# Fitting an antibody to the charges and hydrophobic patches of PilT

This site on the twitching motility protein PilT, from Brevundimonas, poses a mixed chemical problem. Acidic and basic side chains lie beside hydrophobic ones on a largely helical surface. A binder has to cover the greasy patches while replacing the water it strips from the charges with suitable partners.

The target sequence: MRLLLDTHVFIWAMGQVERLPDYVSDAIGDPDNEVWLSAASIYEIEYKRERDPLLRRLPGDLIPAADALPAEWLPINPRHALTAARLDRVHKDPWDRLIAAQAMVEGLIVVSVDPAMKAFGMETLW

The starting antibody Fv: VH: EVQLVQSGAEVKKPGESLKISCKGSGYKSPFATIHWVRQAPGQRLEWMGSISTITSITAYNQKFKDRFVFSLDTSVSTAYLQISSLKAEDTAVYYCARYKSMSHVYWGQGTTVTVSS VL: DIQMTQSPSSVSASVGDRVTITCSASQGIDDSLNWYQQKPGKAPKLLIYHATSLKSGVPSRFSGSGSGTDFTLTISSLQPEDFATYYCQYLDLGSATFGGGTKLEIK

Every structure and binding effect here is a prediction, and none is measured. Numbering is sequential along each chain. Antibody residues are marked heavy or light, and unmarked residues belong to the target. Each round is compared with the parent, the best design so far.

## Loops around Val17, Glu18 and Arg19

Round 1 combines heavy S103G with light G94T and scores far below the parent. In the parent, heavy Ser103 hydrogen-bonds to Asp22, and light Gly94 grazes Gln16. The variant has no reliable pose. Losing a hydroxyl or adding a branched side chain could each be responsible.

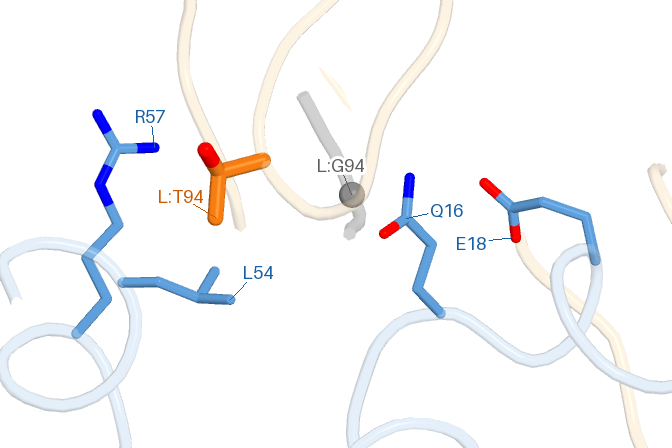
Light G94T near Gln16, Glu18, Leu54 and Arg57, with the old side chain in gray, the new one in orange and target residues in blue. The close-ups each come from a single predicted structure, whose polar contacts are dashed; a bond that most other predictions lack is treated as absent in the text.

Round 2, heavy F31S with light L91I, also ranks far lower. Heavy Phe31 covers Val17, Ile28, Leu69 and Pro70, while light Leu91 only brushes Glu18. Serine is a poor substitute for a ring on such a hydrophobic patch, but with two swaps and no trustworthy pose, that explanation is an inference.

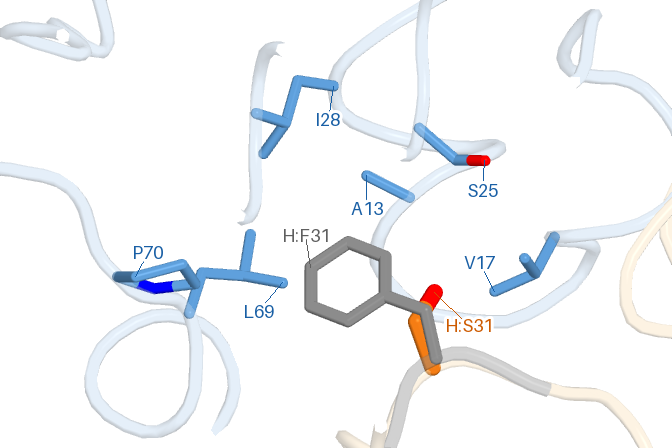
Heavy F31S, laid onto the parent's pose, near Val17, Ile28, Leu69 and Pro70.

In round 3, heavy M102R is strongly disfavored by the calculation. Heavy Met102, in CDR-H3, rests against Glu18 and makes a backbone-to-backbone hydrogen bond with it. Arginine might seem a natural partner for glutamate, yet the variant cannot be placed with confidence.

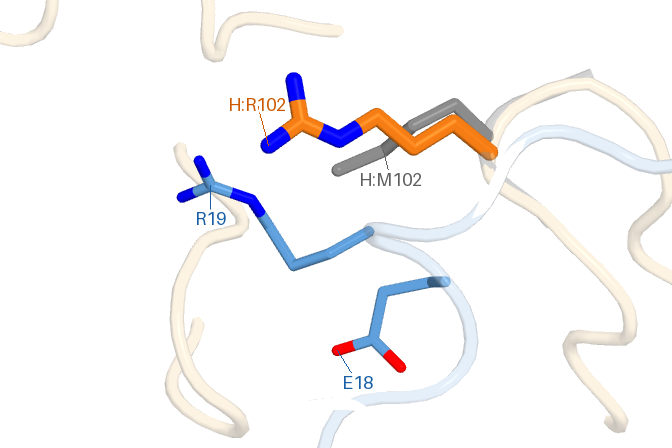
Heavy M102R beside Glu18 and Arg19.

Round 4 tries light D92F, which is predicted to be severely damaging. Light Asp92, in CDR-L3, forms a salt bridge with Arg19. The variant's pose is uncertain, but trading the carboxylate for a ring plausibly removes a needed counter-charge.

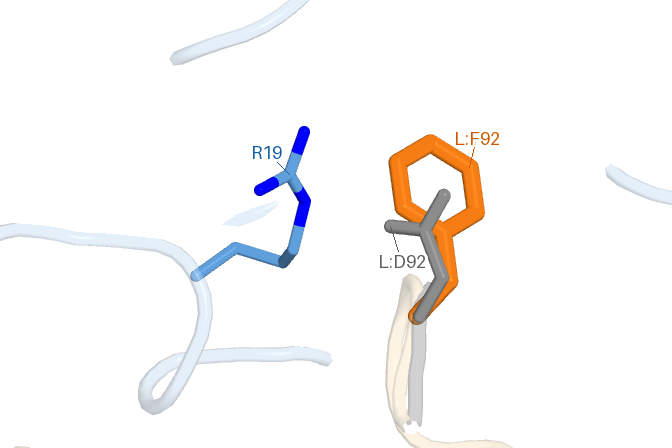
Light D92F, laid onto the parent's pose, beside Arg19.

With heavy A32V in round 5, the modelled interface deteriorates sharply. Heavy Ala32 makes only glancing contact with Val17, and no dependable pose emerges for the variant. A branched side chain may crowd CDR-H1 between heavy Phe31 and heavy Thr33, which both engage the target.

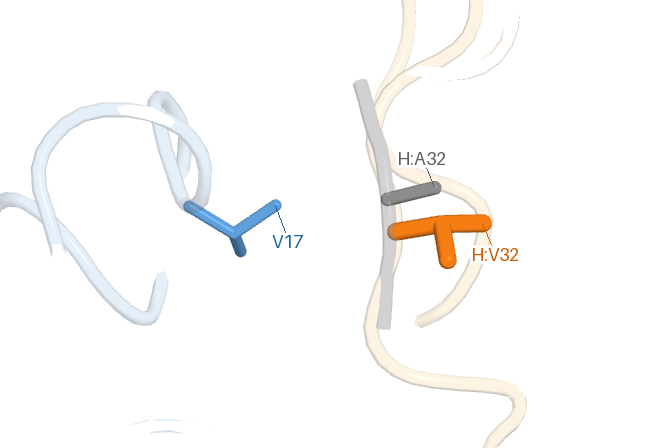
Heavy A32V next to Val17.

## CDR-L3 and CDR-H3

Round 6, light D92E, scores above the parent. The glutamate keeps the salt bridge with Arg19, lies against Leu54 and adds a hydrogen bond from its backbone to Gln16. The extra methylene may let the loop settle closer while still pairing the charge. This design becomes the parent.

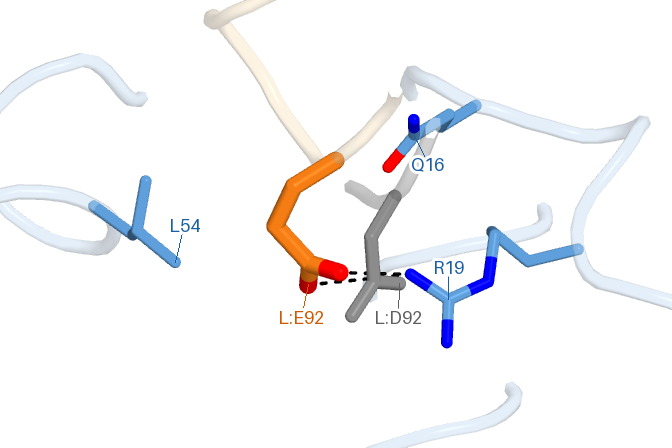
Light D92E with Gln16, Arg19 and Leu54.

Round 7 pairs heavy H104R with light L93F and ranks lower. Heavy position 104 exchanges a hydrogen bond to Asp22 for a salt bridge and packing. Light Leu93 had touched Ile11 and Gln16, hydrogen-bonding to the latter through its backbone. The phenylalanine spreads over Gly15, Gln16, Leu54 and Leu58 but gives up Ile11 and that bond. These losses may outweigh the gains, though neither swap is isolated.

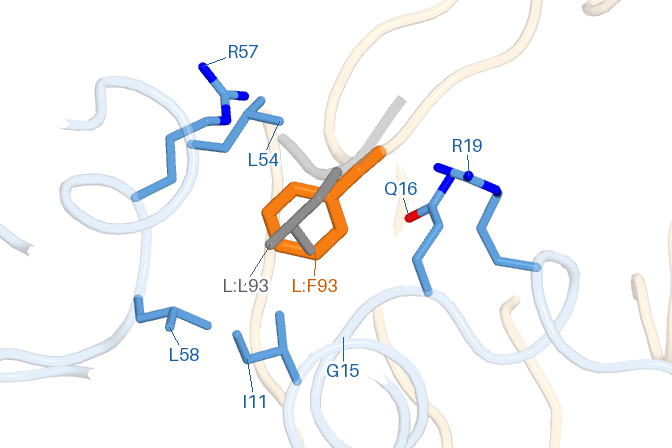
Light L93F among Ile11, Gly15, Gln16, Leu54 and Leu58.

Heavy S101G with light L93W, in round 8, is likewise disfavored by the calculation. Heavy Gly101 bonds to Asp22 through its backbone in place of the serine's hydrogen bond. Heavy Lys100 loses its salt bridge to Asp22 and gains a backbone bond with Glu18. The tryptophan keeps the Gln16 bond and covers Gly15, Gln16, Arg57 and Leu58. Both aromatics tried here lose Ile11, hinting that leucine fits better.

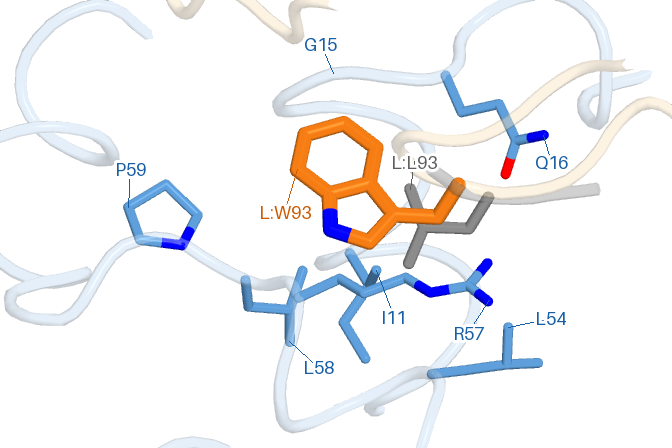
Light L93W among Ile11, Gly15, Gln16, Arg57 and Leu58.

Round 9 applies heavy M102R to the current parent and scores far below it. The arginine keeps the backbone bond to Glu18 and adds one to Leu20, but its packing moves from Glu18 to Leu20 and Pro21. Heavy Phe31 shifts too, leaving Pro70 for Ala13 and Leu20. The new contacts may reflect a displaced fit.

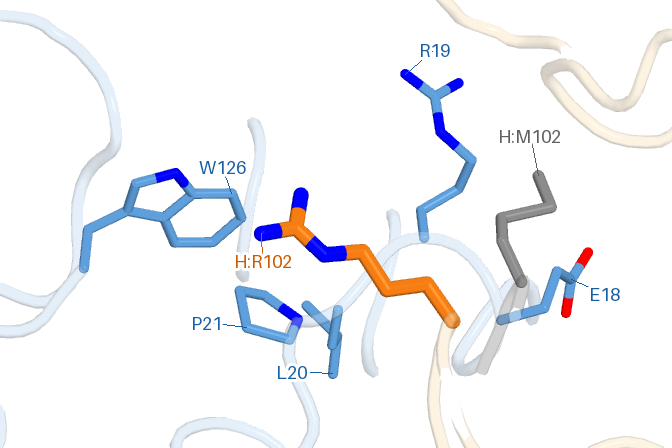
Heavy M102R with Glu18, Arg19, Leu20 and Pro21.

In round 10, heavy H104R with light G94K is predicted to be highly damaging. In the parent, heavy His104 hydrogen-bonds to Asp22, and the backbone of light Gly94 bonds to Arg57. Lysine could bring a repelling charge close to Arg57, but the variant has no credible pose to check this against.

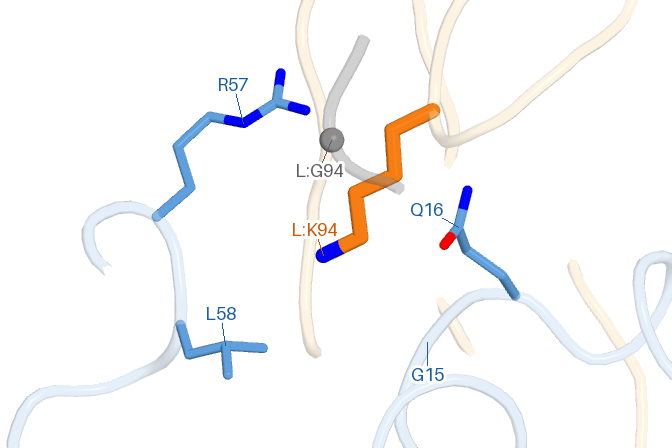
Light G94K near Gly15, Gln16, Arg57 and Leu58.

Round 11 makes the light swaps S32D/G94L, and the modelled interface improves greatly. Light Ser32 hardly reached Arg19, whereas the aspartate forms a salt bridge with it. Light Leu94 replaces the glycine's backbone bond with packing against Gly15, Arg57 and Leu58. Light Glu92 switches from Arg19 to Arg57, so each arginine has an acidic partner.

Elsewhere, light Leu93 stops packing against Gln16, heavy Thr55 reaches Ala65, and heavy Ser103 regains its bond to Asp22. Better hydrophobic cover and charge pairing could both contribute. Both swaps are carried into the new parent.

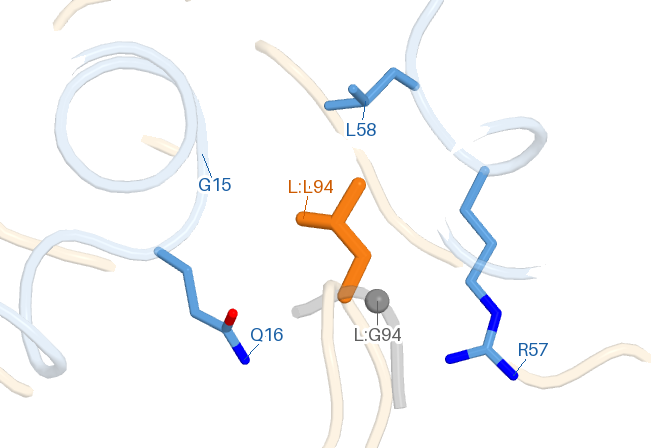
Light G94L with Gly15, Gln16, Arg57 and Leu58.

## The Glu18 network and CDR-H2

Round 12 puts heavy M102R on this parent and ranks lower. The backbone bond to Glu18 survives, but the arginine presses against the like-charged Arg19. Hydrogen bonds disappear from heavy Thr33 to the Val17 backbone, heavy His35 to Glu18 and heavy Ser103 to Asp22. Light Glu92 regains Arg19, yet the disturbed polar network probably matters more.

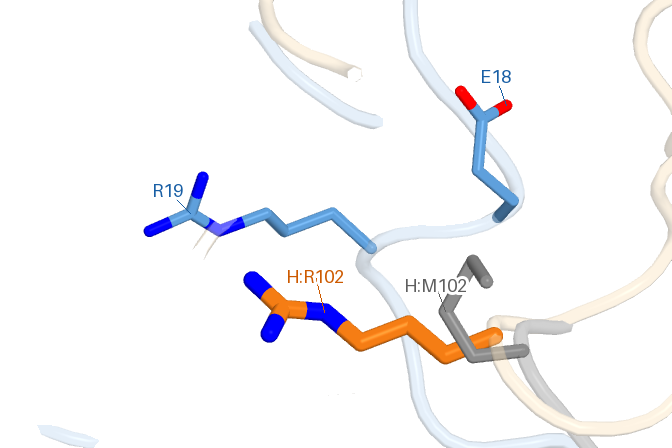
Heavy M102R alongside Glu18 and Arg19.

Round 13, heavy S52P/M102R, scores about level with the parent, which stays. Heavy Ser52 hydrogen-bonded to the Met14 backbone, while the proline sits against Gly15. The arginine keeps its Glu18 backbone bond but again lies near Arg19. Heavy His35 and heavy Ser103 lose their bonds, although heavy Thr33 keeps its hold on Val17. Comparison with round 12 suggests that proline offsets the arginine's cost, for reasons the contacts leave unclear.

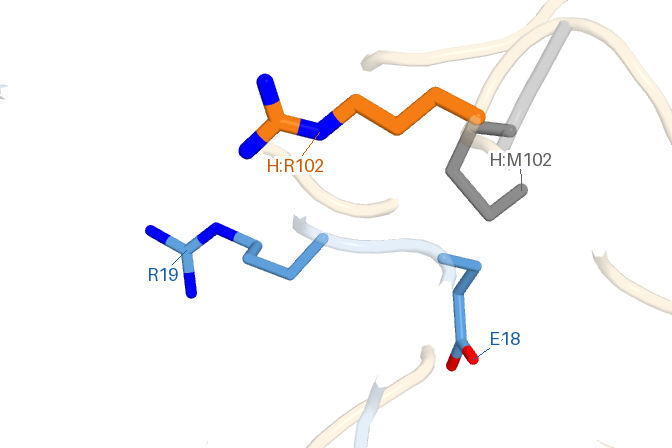
Heavy M102R, from the S52P/M102R variant, near Glu18 and Arg19.

In round 14, heavy I54V/M102R scores below the parent. Valine touches Leu69 just as isoleucine did. The arginine again sits near Arg19, and the same hydrogen bonds vanish as in round 12, making it the likelier cause.

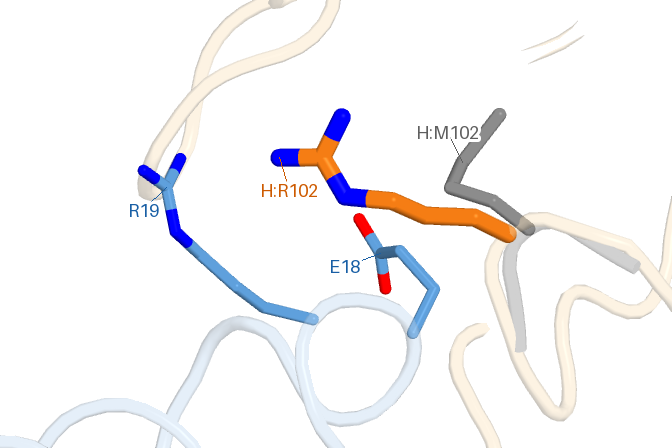
Heavy M102R, from the I54V/M102R variant, near Glu18 and Arg19.

Round 15 joins heavy I54V to light D32S and is predicted to be tolerated, with essentially no change, so the parent stays. Valine keeps the Leu69 contact, and light Ser32 offers Arg19 a hydrogen bond in place of the salt bridge. This suggests that light Leu94 supplies much of the gain in round 11, though the accompanying valine prevents a clean test.

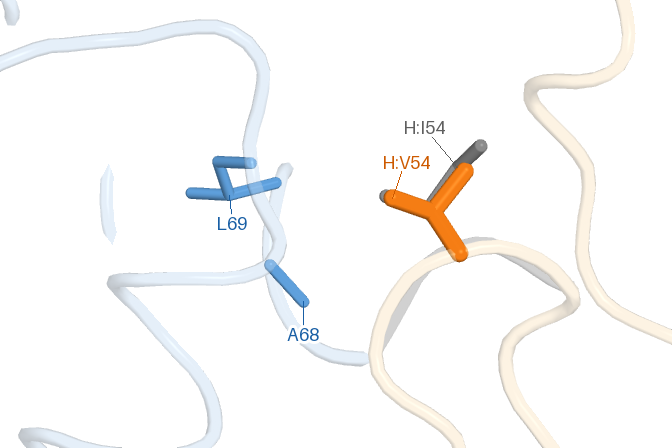
Heavy I54V next to Ala68 and Leu69.

With heavy A32I/Y99F in round 16, the design ranks far lower and has no reliable pose. In the parent, heavy Ala32 skims Val17 and heavy Tyr99 leans on Glu18. Isoleucine may crowd CDR-H1, as suspected for valine, but loss of the tyrosine hydroxyl could also matter.

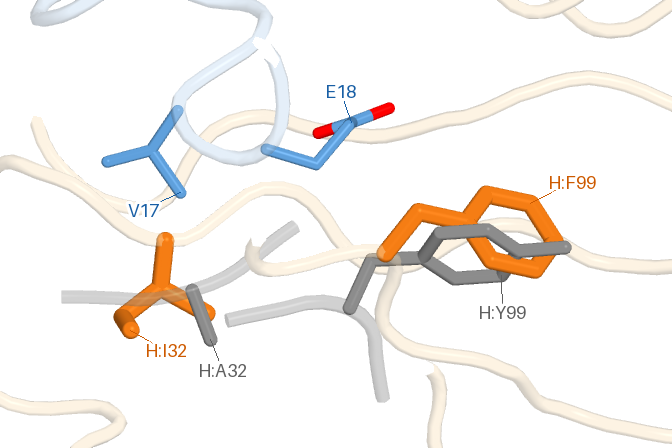
Heavy A32I/Y99F, laid onto the parent's pose, near Val17 and Glu18.

## What this site asks for

The best design comes from round 11 and carries light S32D/D92E/G94L with an unchanged heavy chain. It ranks far above the start, and its interface is predicted with confidence.

Its sequence: VH: EVQLVQSGAEVKKPGESLKISCKGSGYKSPFATIHWVRQAPGQRLEWMGSISTITSITAYNQKFKDRFVFSLDTSVSTAYLQISSLKAEDTAVYYCARYKSMSHVYWGQGTTVTVSS VL: DIQMTQSPSSVSASVGDRVTITCSASQGIDDDLNWYQQKPGKAPKLLIYHATSLKSGVPSRFSGSGSGTDFTLTISSLQPEDFATYYCQYLELLSATFGGGTKLEIK

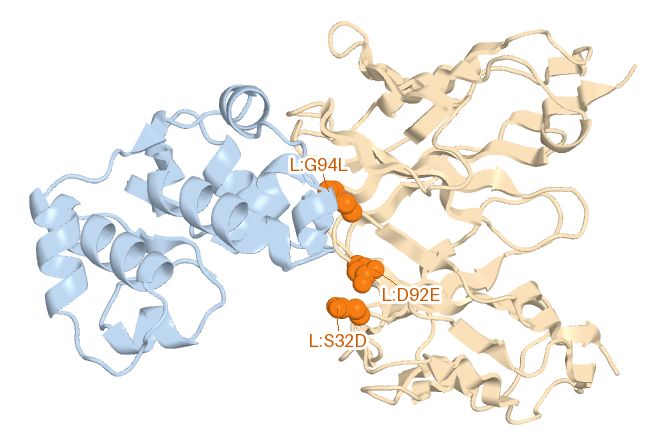
The whole final complex, with the target in pale blue, the binder in pale orange and side chains that differ from the start as orange spheres.

On the light chain, the predictions favor glutamate at 92, within reach of Arg19 or Arg57, and leucines at 93 and 94 to cover Ile11, Gly15, Leu54 and Leu58. Light position 32 appears to accept either aspartate or serine opposite Arg19.

On the heavy chain, they favor keeping Phe31 over the Val17 and Ile28 patch, a small residue at 32, and neutral methionine at 102. The modelled polar network relies on heavy Thr33 and heavy His35 at Glu18, and on heavy Lys100, Ser101, Ser103 and His104 at Asp22, with the lysine also reaching Asp26. Heavy positions 54, 55 and 57 cover Met14, Pro59, Ala65 and Leu69, and valine seems acceptable at 54.

The calculations argue against arginine at heavy 102, valine at heavy 32 and phenylalanine at light 92. From paired swaps only, they also caution against aromatics at light 93, threonine or lysine at light 94, and arginine at heavy 104. Added bulk or charge is best placed where it leaves the hydrogen bonds around Glu18 and Asp22 intact.